# Nanobody mutations against a Mesorhizobium VapC family toxin

The target is a VapC family toxin from a type II toxin-antitoxin system of Mesorhizobium sp.

Target sequence: MTHSFPTITVETVAEVYVLSRGRGRFLSMGQAICALRKLMPACNATDHELEEILAAACVIHSVPVTFDAKTADGAWLH

Starting nanobody (VHH), numbered sequentially along the chain: QVQLVESVGGLVQPGDSLRLSCAASGPTFDLVSMAWFRQVPGKEREFVSHIFMEILTNYADSVEGRFTISRDSAKRTVYLQMNTLAPEDTAAYYCAAATYVSARVARPDKYASWGQGTLVTVSS

Modelled complex:
Amino acid sequence: MTHSFPTITVETVAEVYVLSRGRGRFLSMGQAICALRKLMPACNATDHELEEILAAACVIHSVPVTFDAKTADGAWLH
Amino acid sequence: QVQLVESVGGLVQPGDSLRLSCAASGPTFDLVSMAWFRQVPGKEREFVSHIFMEILTNYADSVEGRFTISRDSAKRTVYLQMNTLAPEDTAAYYCAAATYVSARVARPDKYASWGQGTLVTVSS
């Protein structure tokens, strides 16, 4: 008999990243977005969507974050 | 060229415990996803357990509550603690690893590196 296994979502990966990298220091949003793309190469979320997901995880886990991500044309993402 | 080497398994009795380890060598810095699979001859490899960045763990229903996956990043080793072993747990156990995490962690094709396997026999 085969059971369905949990599907790991980008929200879960973001939560784990924030918990792993946010210990005792500010988390860089730009570095976090880049890291998520490497951790989940098949993810189709936009940079803005990833920022929203990461920011929500940082709020939930009380991890301070620097909003230093930019669009390709240099505008601040948030 | 990541190499994964499982510990020697063993022959045990029902109810016994056994701890497997898997040592990674080579360019291992980016191994964020590690897993255990098992295979009975004539059947496909079956997912056992997965660990992502030492934080997220997943288990097959058949082993949840009895098996525990853990990782010691200082030694680049993943462990599988197997408690309350039963004859149904008899299999070749394989360690697997990837530099990324897939949404479907129980699929063997989502892992780039594999150990040679180690036999665990639980007598009936």

All structures here are computed rather than measured, so every effect on binding is a prediction.

## Y100P + A106S + D109E

The first parent is the starting nanobody. In its CDR3, Tyr100 rests on target Pro41, Ala106 lies against target Phe5, and Asp109 has no steady partner. The calculation disfavors this variant and gives it no reliable pose. Proline removes an aromatic ring and constrains the backbone, which may contribute.

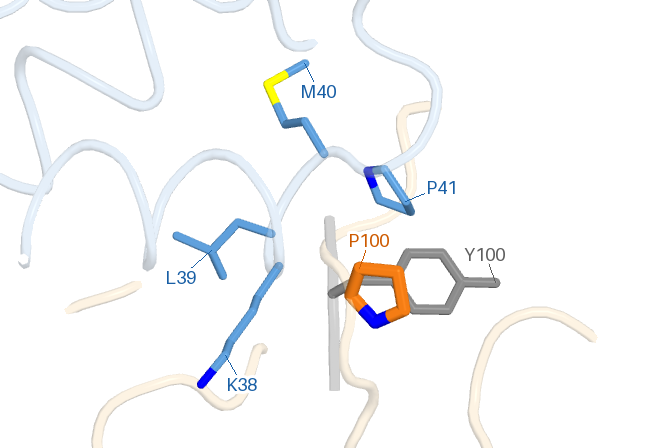
Y100P beside target Lys38, Leu39, Met40 and Pro41, with the old side chain gray, the new one orange and the target blue. Only one of the repeated predictions is pictured each time, with dashes for its possible hydrogen bonds; the description keeps to bonds found in a majority of the models.

## L56R

Leu56, in CDR2, packs against target Ile8 and Thr12. Arginine here is disfavored, and the model cannot place the nanobody with confidence. Its broad, charged guanidinium group may fit poorly on this small patch.

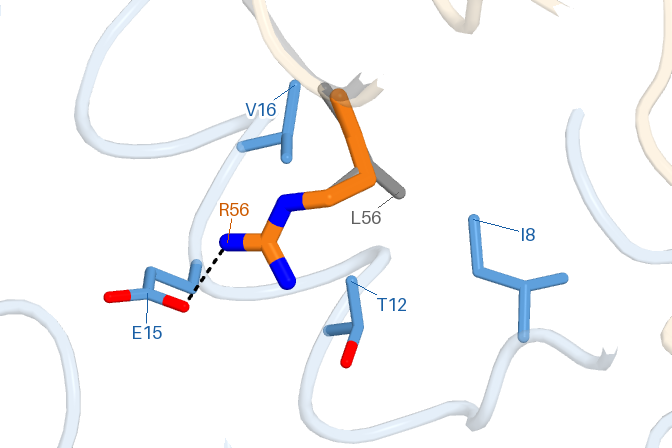
L56R with target Ile8, Thr12, Glu15 and Val16.

## L56M + S102Y

Leu56 again leaves its place on target Ile8 and Thr12, while CDR3 Ser102, which grazes Ile8, becomes tyrosine. The pair is disfavored by the calculation. No dependable pose emerges to show whether the flexible methionine or the bulky ring is responsible.

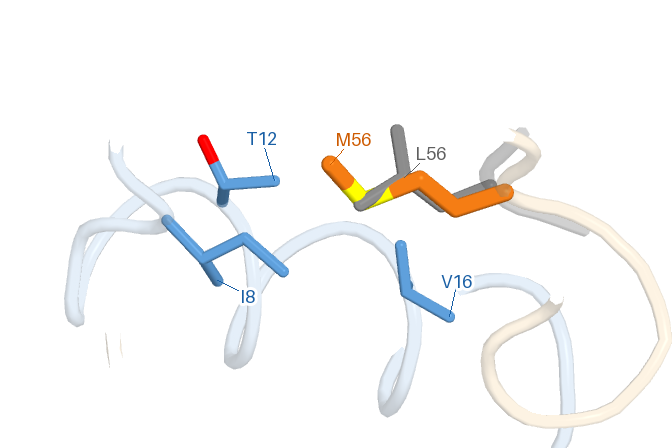
L56M with target Ile8, Thr12 and Val16.

## T99P + Y100L + A103Y

In CDR3, Thr99 brushes target Lys38, Tyr100 covers target Pro41, and Ala103 forms a backbone hydrogen bond with target Ile8. The calculation strongly disfavors the combination. Its pose is uncertain, though a distorted loop or the loss of the ring at position 100 could be involved.

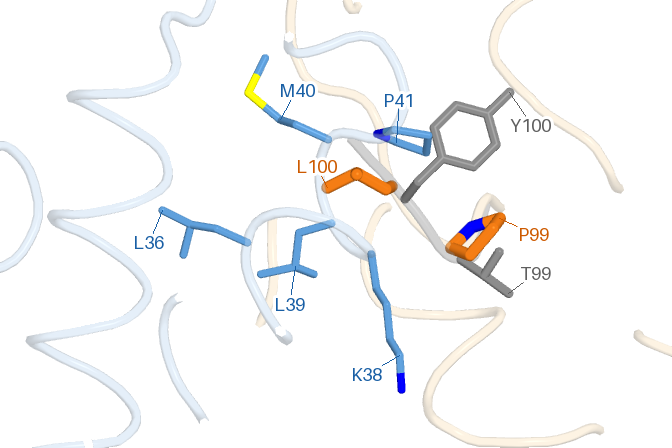
Y100L and T99P laid onto the parent's pose, near target Lys38, Leu39, Met40 and Pro41.

## M53R + Y59K + V105I

In CDR2, Met53 packs on target Val16 and Tyr59 lightly touches target Phe5; in CDR3, Val105 meets target Ile8. This variant is heavily disfavored and has no settled placement. Putting a charge against the nonpolar Val16, with target Arg21 nearby, is one plausible cost.

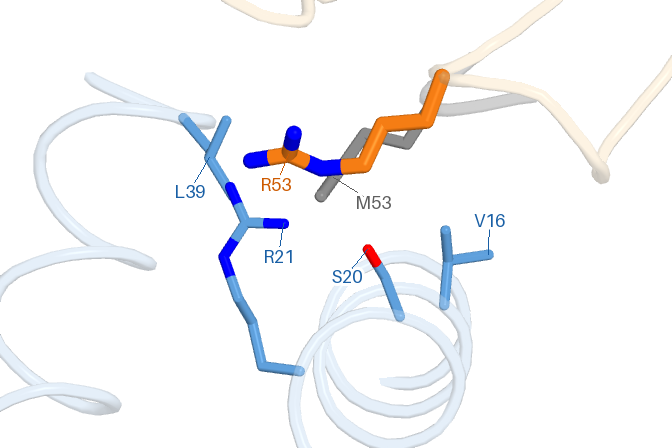
M53R laid onto the parent's pose, with target Val16, Ser20, Arg21 and Leu39.

## I55E + V101Y

Ile55 of CDR2 lies on the target helix at Val16, Leu19 and Ser20. Val101 of CDR3 touches target Val13 and hydrogen-bonds through its backbone to target Leu39. Changing both is strongly disfavored, and no clear binding mode remains. A carboxylate may be costly to bury on the helix, or tyrosine may crowd the backbone pairing.

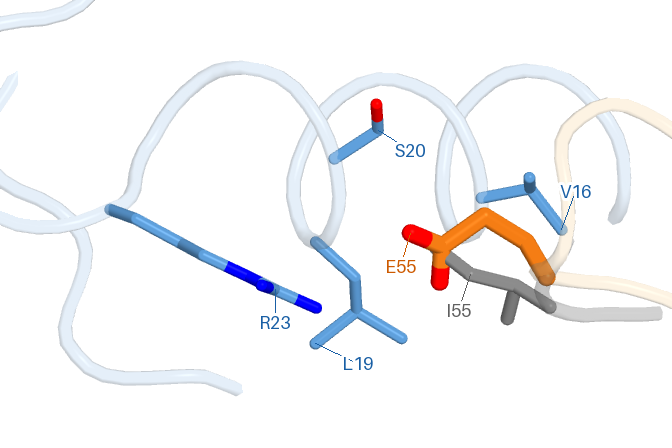
I55E laid onto the parent's pose, with target Val16, Leu19, Ser20 and Arg23.

## A106D

Ala106 of CDR3 sits against target Phe5. The calculation favors aspartate, and this variant becomes the parent. Asp106 still packs on Phe5, so the contacts do not explain the gain; an effect on the loop's shape is possible.

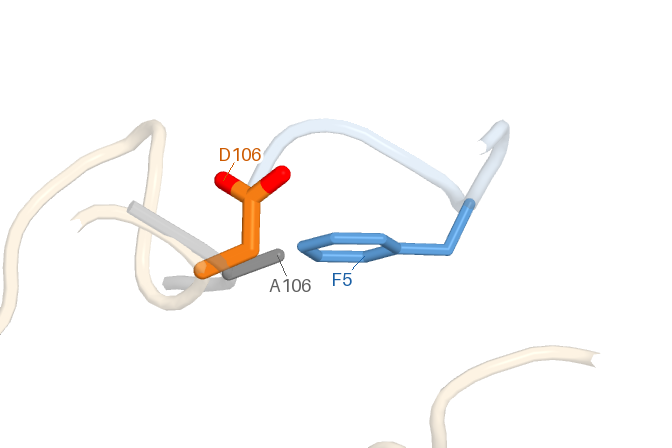
A106D next to target Phe5.

## F52I + M53S

In CDR2, Phe52 spans target Val13, Val16 and Leu39, while Met53 reaches target Val16 and Arg21. Shrinking both is strongly disfavored by the calculation, which finds no convincing pose. The smaller side chains probably leave this hydrophobic surface poorly covered.

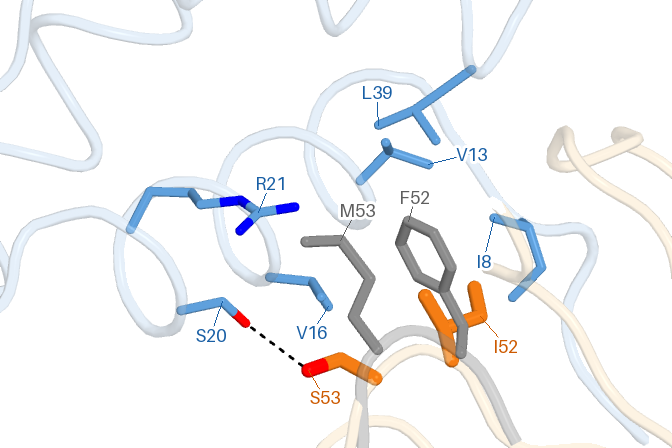
M53S and F52I with target Val13, Val16, Arg21 and Leu39.

## Y100L + V105A

In the current parent, Tyr100 packs on target Leu39 and Pro41, and Val105 on target Phe5. The variant is sharply disfavored and cannot be placed reliably. Both mutations remove packing surface from CDR3, so either could account for the result.

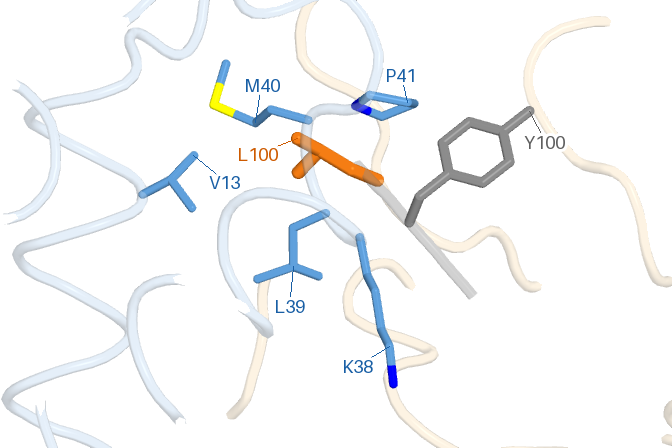
Y100L with target Val13, Leu39, Met40 and Pro41.

## I55E + A103P + D106A

Ile55 covers target Val16, Leu19 and Ser20, Ala103 pairs with the backbone of target Ile8, and Asp106 touches target Phe5. The calculation strongly disfavors this set, leaving the pose unresolved. There are several possible causes: glutamate brings charge to a largely nonpolar patch, proline lacks a backbone NH and may upset the pairing, and D106A undoes the earlier gain.

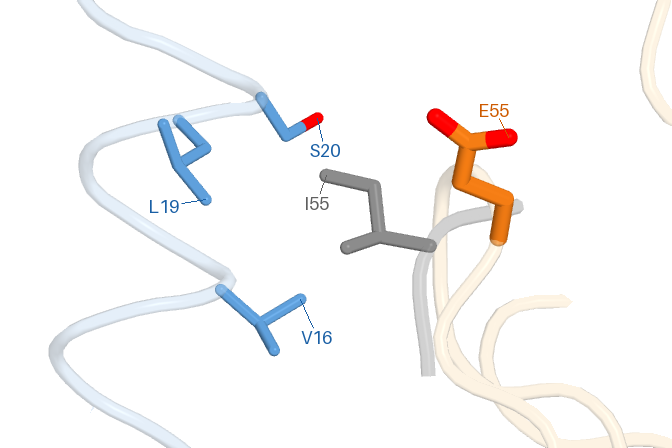
I55E laid onto the parent's pose, with target Val16, Leu19 and Ser20.

## S102D + V105L + A112E

All three positions are in CDR3: Ser102 skims target Ile8, Val105 packs on target Phe5, and Ala112 has no lasting contact. This variant is favored by the calculation and is carried forward as the parent.

Leu105 packs along target Pro6, Thr7 and Ile8 and forms a backbone hydrogen bond with Pro6. Binder Asp106 moves from Phe5 to Pro6, framework Phe47 also reaches Pro6, and binder Phe52 picks up Ile8. Asp102 still only skims Ile8, and Glu112 finds no partner. The longer leucine probably seats CDR3 along the target's N-terminal loop, although this variant does not isolate it.

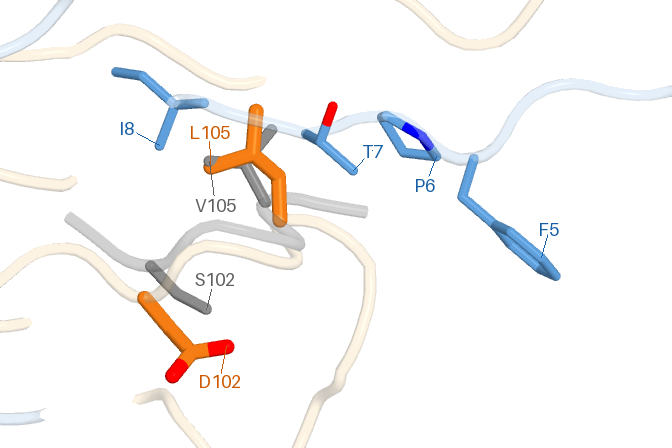
V105L and S102D with target Phe5, Pro6, Thr7 and Ile8.

## R104Q

Arg104 of CDR3 packs against the ring of target Phe5. Glutamine alone is strongly disfavored.

Gln104 holds no steady contact. Binder Phe47 slips from target Pro6 to Phe5, and binder Phe52 and Leu56 lose target Ile8, while binder Met53 gains target Tyr17 and Arg21. Arginine's long, flat, cationic side chain suits an aromatic ring and likely helps hold the N-terminal loop in place.

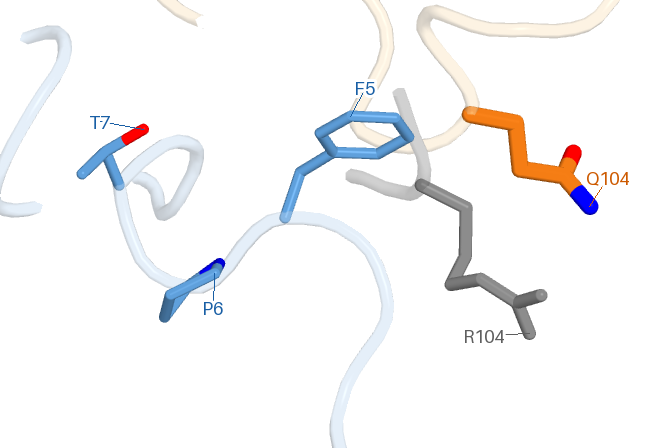
R104Q with target Phe5, Pro6 and Thr7.

## I55H + L56I

Ile55 now contacts target Val16 and Ser20, and Leu56 contacts target Ile8 and Val16. The calculation is essentially indifferent to the pair, and the parent stays.

His55 only grazes Val16, Ile56 packs on target Thr12 and Val16, and binder Phe52 loses target Leu39. This part of CDR2 appears to tolerate some repacking, although the two mutations could also offset each other.

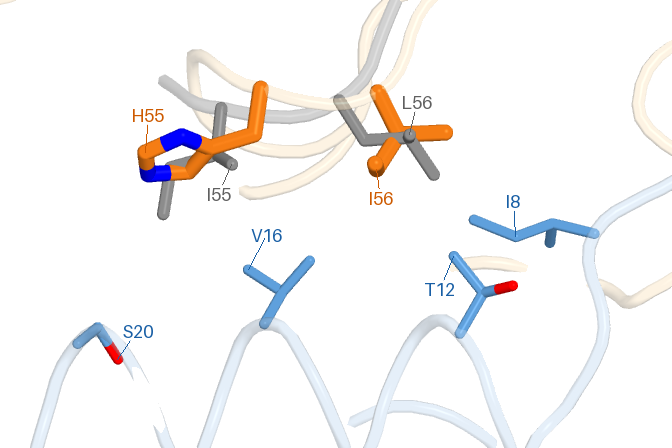
L56I and I55H with target Ile8, Thr12, Val16 and Ser20.

## R104D + L105V + D106A

Arg104 lies on target Phe5, Leu105 runs along target Pro6, Thr7 and Ile8 with a backbone bond to Pro6, and Asp106 touches Pro6. Replacing the whole stretch is disfavored by the calculation.

The pose shifts. Asp104 scarcely reaches Phe5, Val105 packs on Phe5 and Ile8 without the hydrogen bond, and Ala106 returns to Phe5. Binder Phe47 trades Pro6 for Phe5, and binder Phe52 loses Ile8. The arrangement centered on Pro6 seems to depend on this stretch of CDR3.

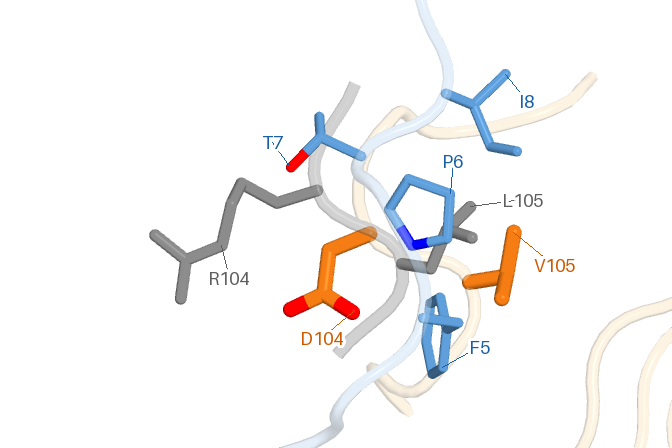
L105V and R104D with target Phe5, Pro6, Thr7 and Ile8.

## L56K + A103Y

Leu56 packs on target Ile8 and Val16, and Ala103 meets Ile8 through a backbone hydrogen bond. The calculation favors this variant, making it the new parent.

Lys56 packs on target Thr12. Tyr103 keeps the backbone bond and adds packing on target Thr7, while binder Tyr100 regains target Leu39. Framework Lys75 comes close to target Arg21, a potentially repulsive pairing. Either mutation could supply the gain. Since arginine at position 56 was disfavored in the starting design, charge alone is an unlikely explanation; lysine's slimmer shape or the changed parent may matter.

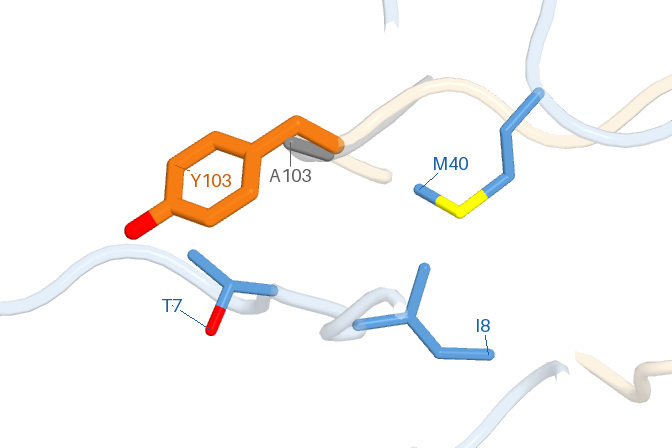
A103Y with target Thr7, Ile8 and Met40.

## M53N + T99F + D106V

Met53 rests on target Val16, Thr99 just touches target Leu39, and Asp106 packs on target Pro6. Together these mutations are heavily disfavored, with no trustworthy pose. Every variant that replaces Met53 fares this way, which suggests a need for its nonpolar side chain, though it is never changed alone.

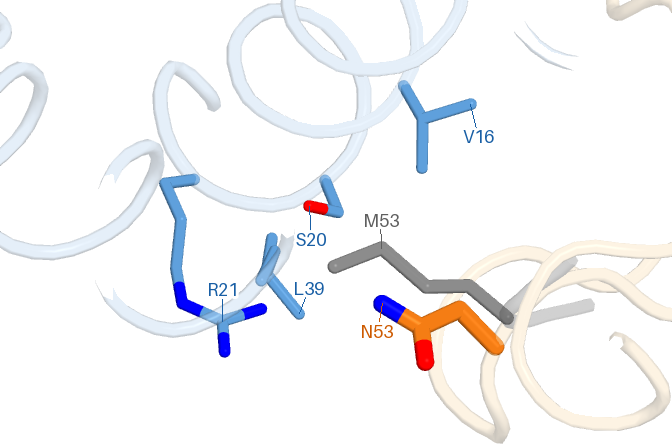
M53N with target Val16, Ser20, Arg21 and Leu39.

## D102S + Y103A + L105V

Asp102 brushes target Ile8, Tyr103 packs on target Thr7 and bonds to the Ile8 backbone, and Leu105 spans target Pro6, Thr7 and Ile8. Restoring the three starting residues is strongly disfavored by the calculation.

Ser102 still brushes Ile8, and the backbone bonds at positions 103 and 105 survive, but Val105 packs only on Pro6 and Ala103 no longer covers Thr7. Binder Phe52 loses Ile8, binder Tyr100 loses target Leu39, and binder Lys75 moves away from target Arg21. Backbone pairing apparently needs side-chain packing to support it.

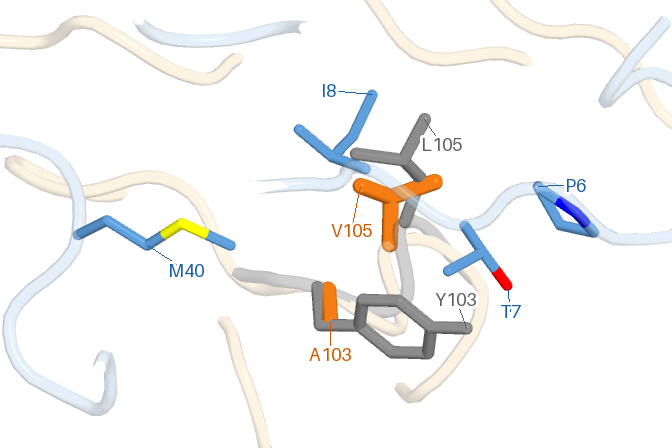
L105V and Y103A with target Pro6, Thr7, Ile8 and Met40.

## D102S + Y103A

This variant reverts only Asp102, at the edge of target Ile8, and Tyr103, on target Thr7. It is neither favored nor disfavored to any clear degree, so the parent is kept.

Ser102 lightly touches target Ile8 and Met40, Ala103 keeps its backbone bond, and binder Tyr100 loses target Leu39. The previous variant differs only by L105V, which ties its large penalty to the loss of leucine in this background. The result also hints that Lys56 contributes more than Tyr103 to their joint gain.

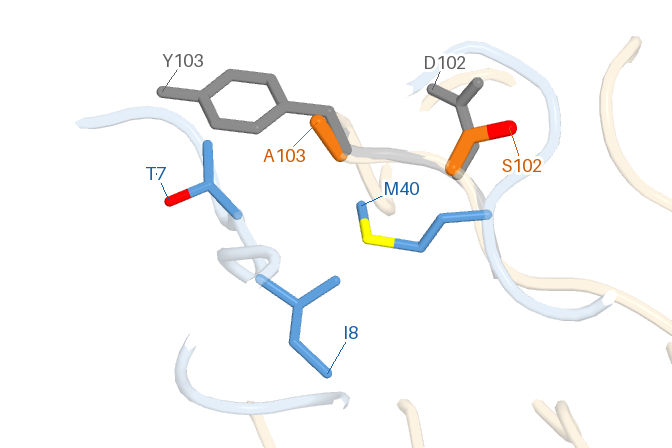
Y103A and D102S with target Thr7, Ile8 and Met40.

## The resulting design and the target's preferences

The best design carries L56K + S102D + A103Y + V105L + A106D + A112E. The calculation strongly favors it over the start, with moderate confidence in its predicted interface.

Final sequence: QVQLVESVGGLVQPGDSLRLSCAASGPTFDLVSMAWFRQVPGKEREFVSHIFMEIKTNYADSVEGRFTISRDSAKRTVYLQMNTLAPEDTAAYYCAAATYVDYRLDRPDKYESWGQGTLVTVSS

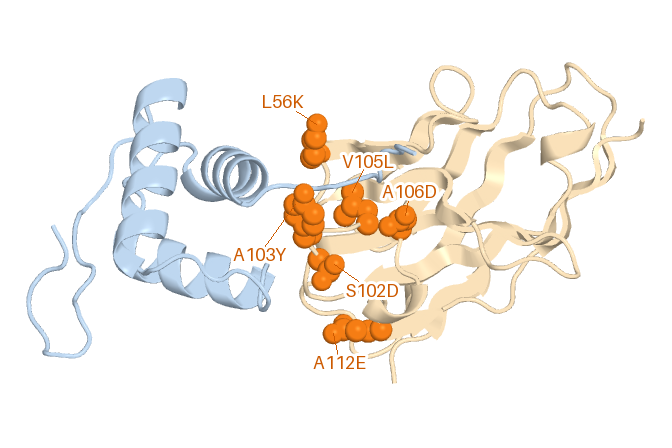
The final complex, with the target pale blue, the binder pale orange and side chains that differ from the start as orange spheres.

The predictions favor a CDR3 that lies along the target's N-terminal loop, from Phe5 to Ile8, with backbone hydrogen bonds from binder positions 103 and 105. The clearest side-chain preferences are arginine at 104 against Phe5, leucine at 105 across Pro6 to Ile8, and aspartate over alanine at 106. Positions 102 and 103 tolerate a joint return to small residues, and Glu112 has no evident role at the interface.

On the target's helices, the modeled interface relies on nonpolar cover of Val13, Val16 and Leu39, supplied by binder Val32, Phe52, Met53 and Ile55. Binder Tyr100 adds a ring over Leu39 and Pro41, and Val101 pairs with the Leu39 backbone. The evidence here is less direct, because these positions are either unchanged or changed only in combination. Position 56 accepts lysine or isoleucine beside target Thr12 in the combinations tried, while arginine is disfavored in the starting design.

The predictions argue against replacing Arg104 or shortening Leu105. More tentatively, they disfavor shrinking Phe52 or Tyr100, putting polar residues at 53 or glutamate at 55, and introducing proline at 99, 100 or 103.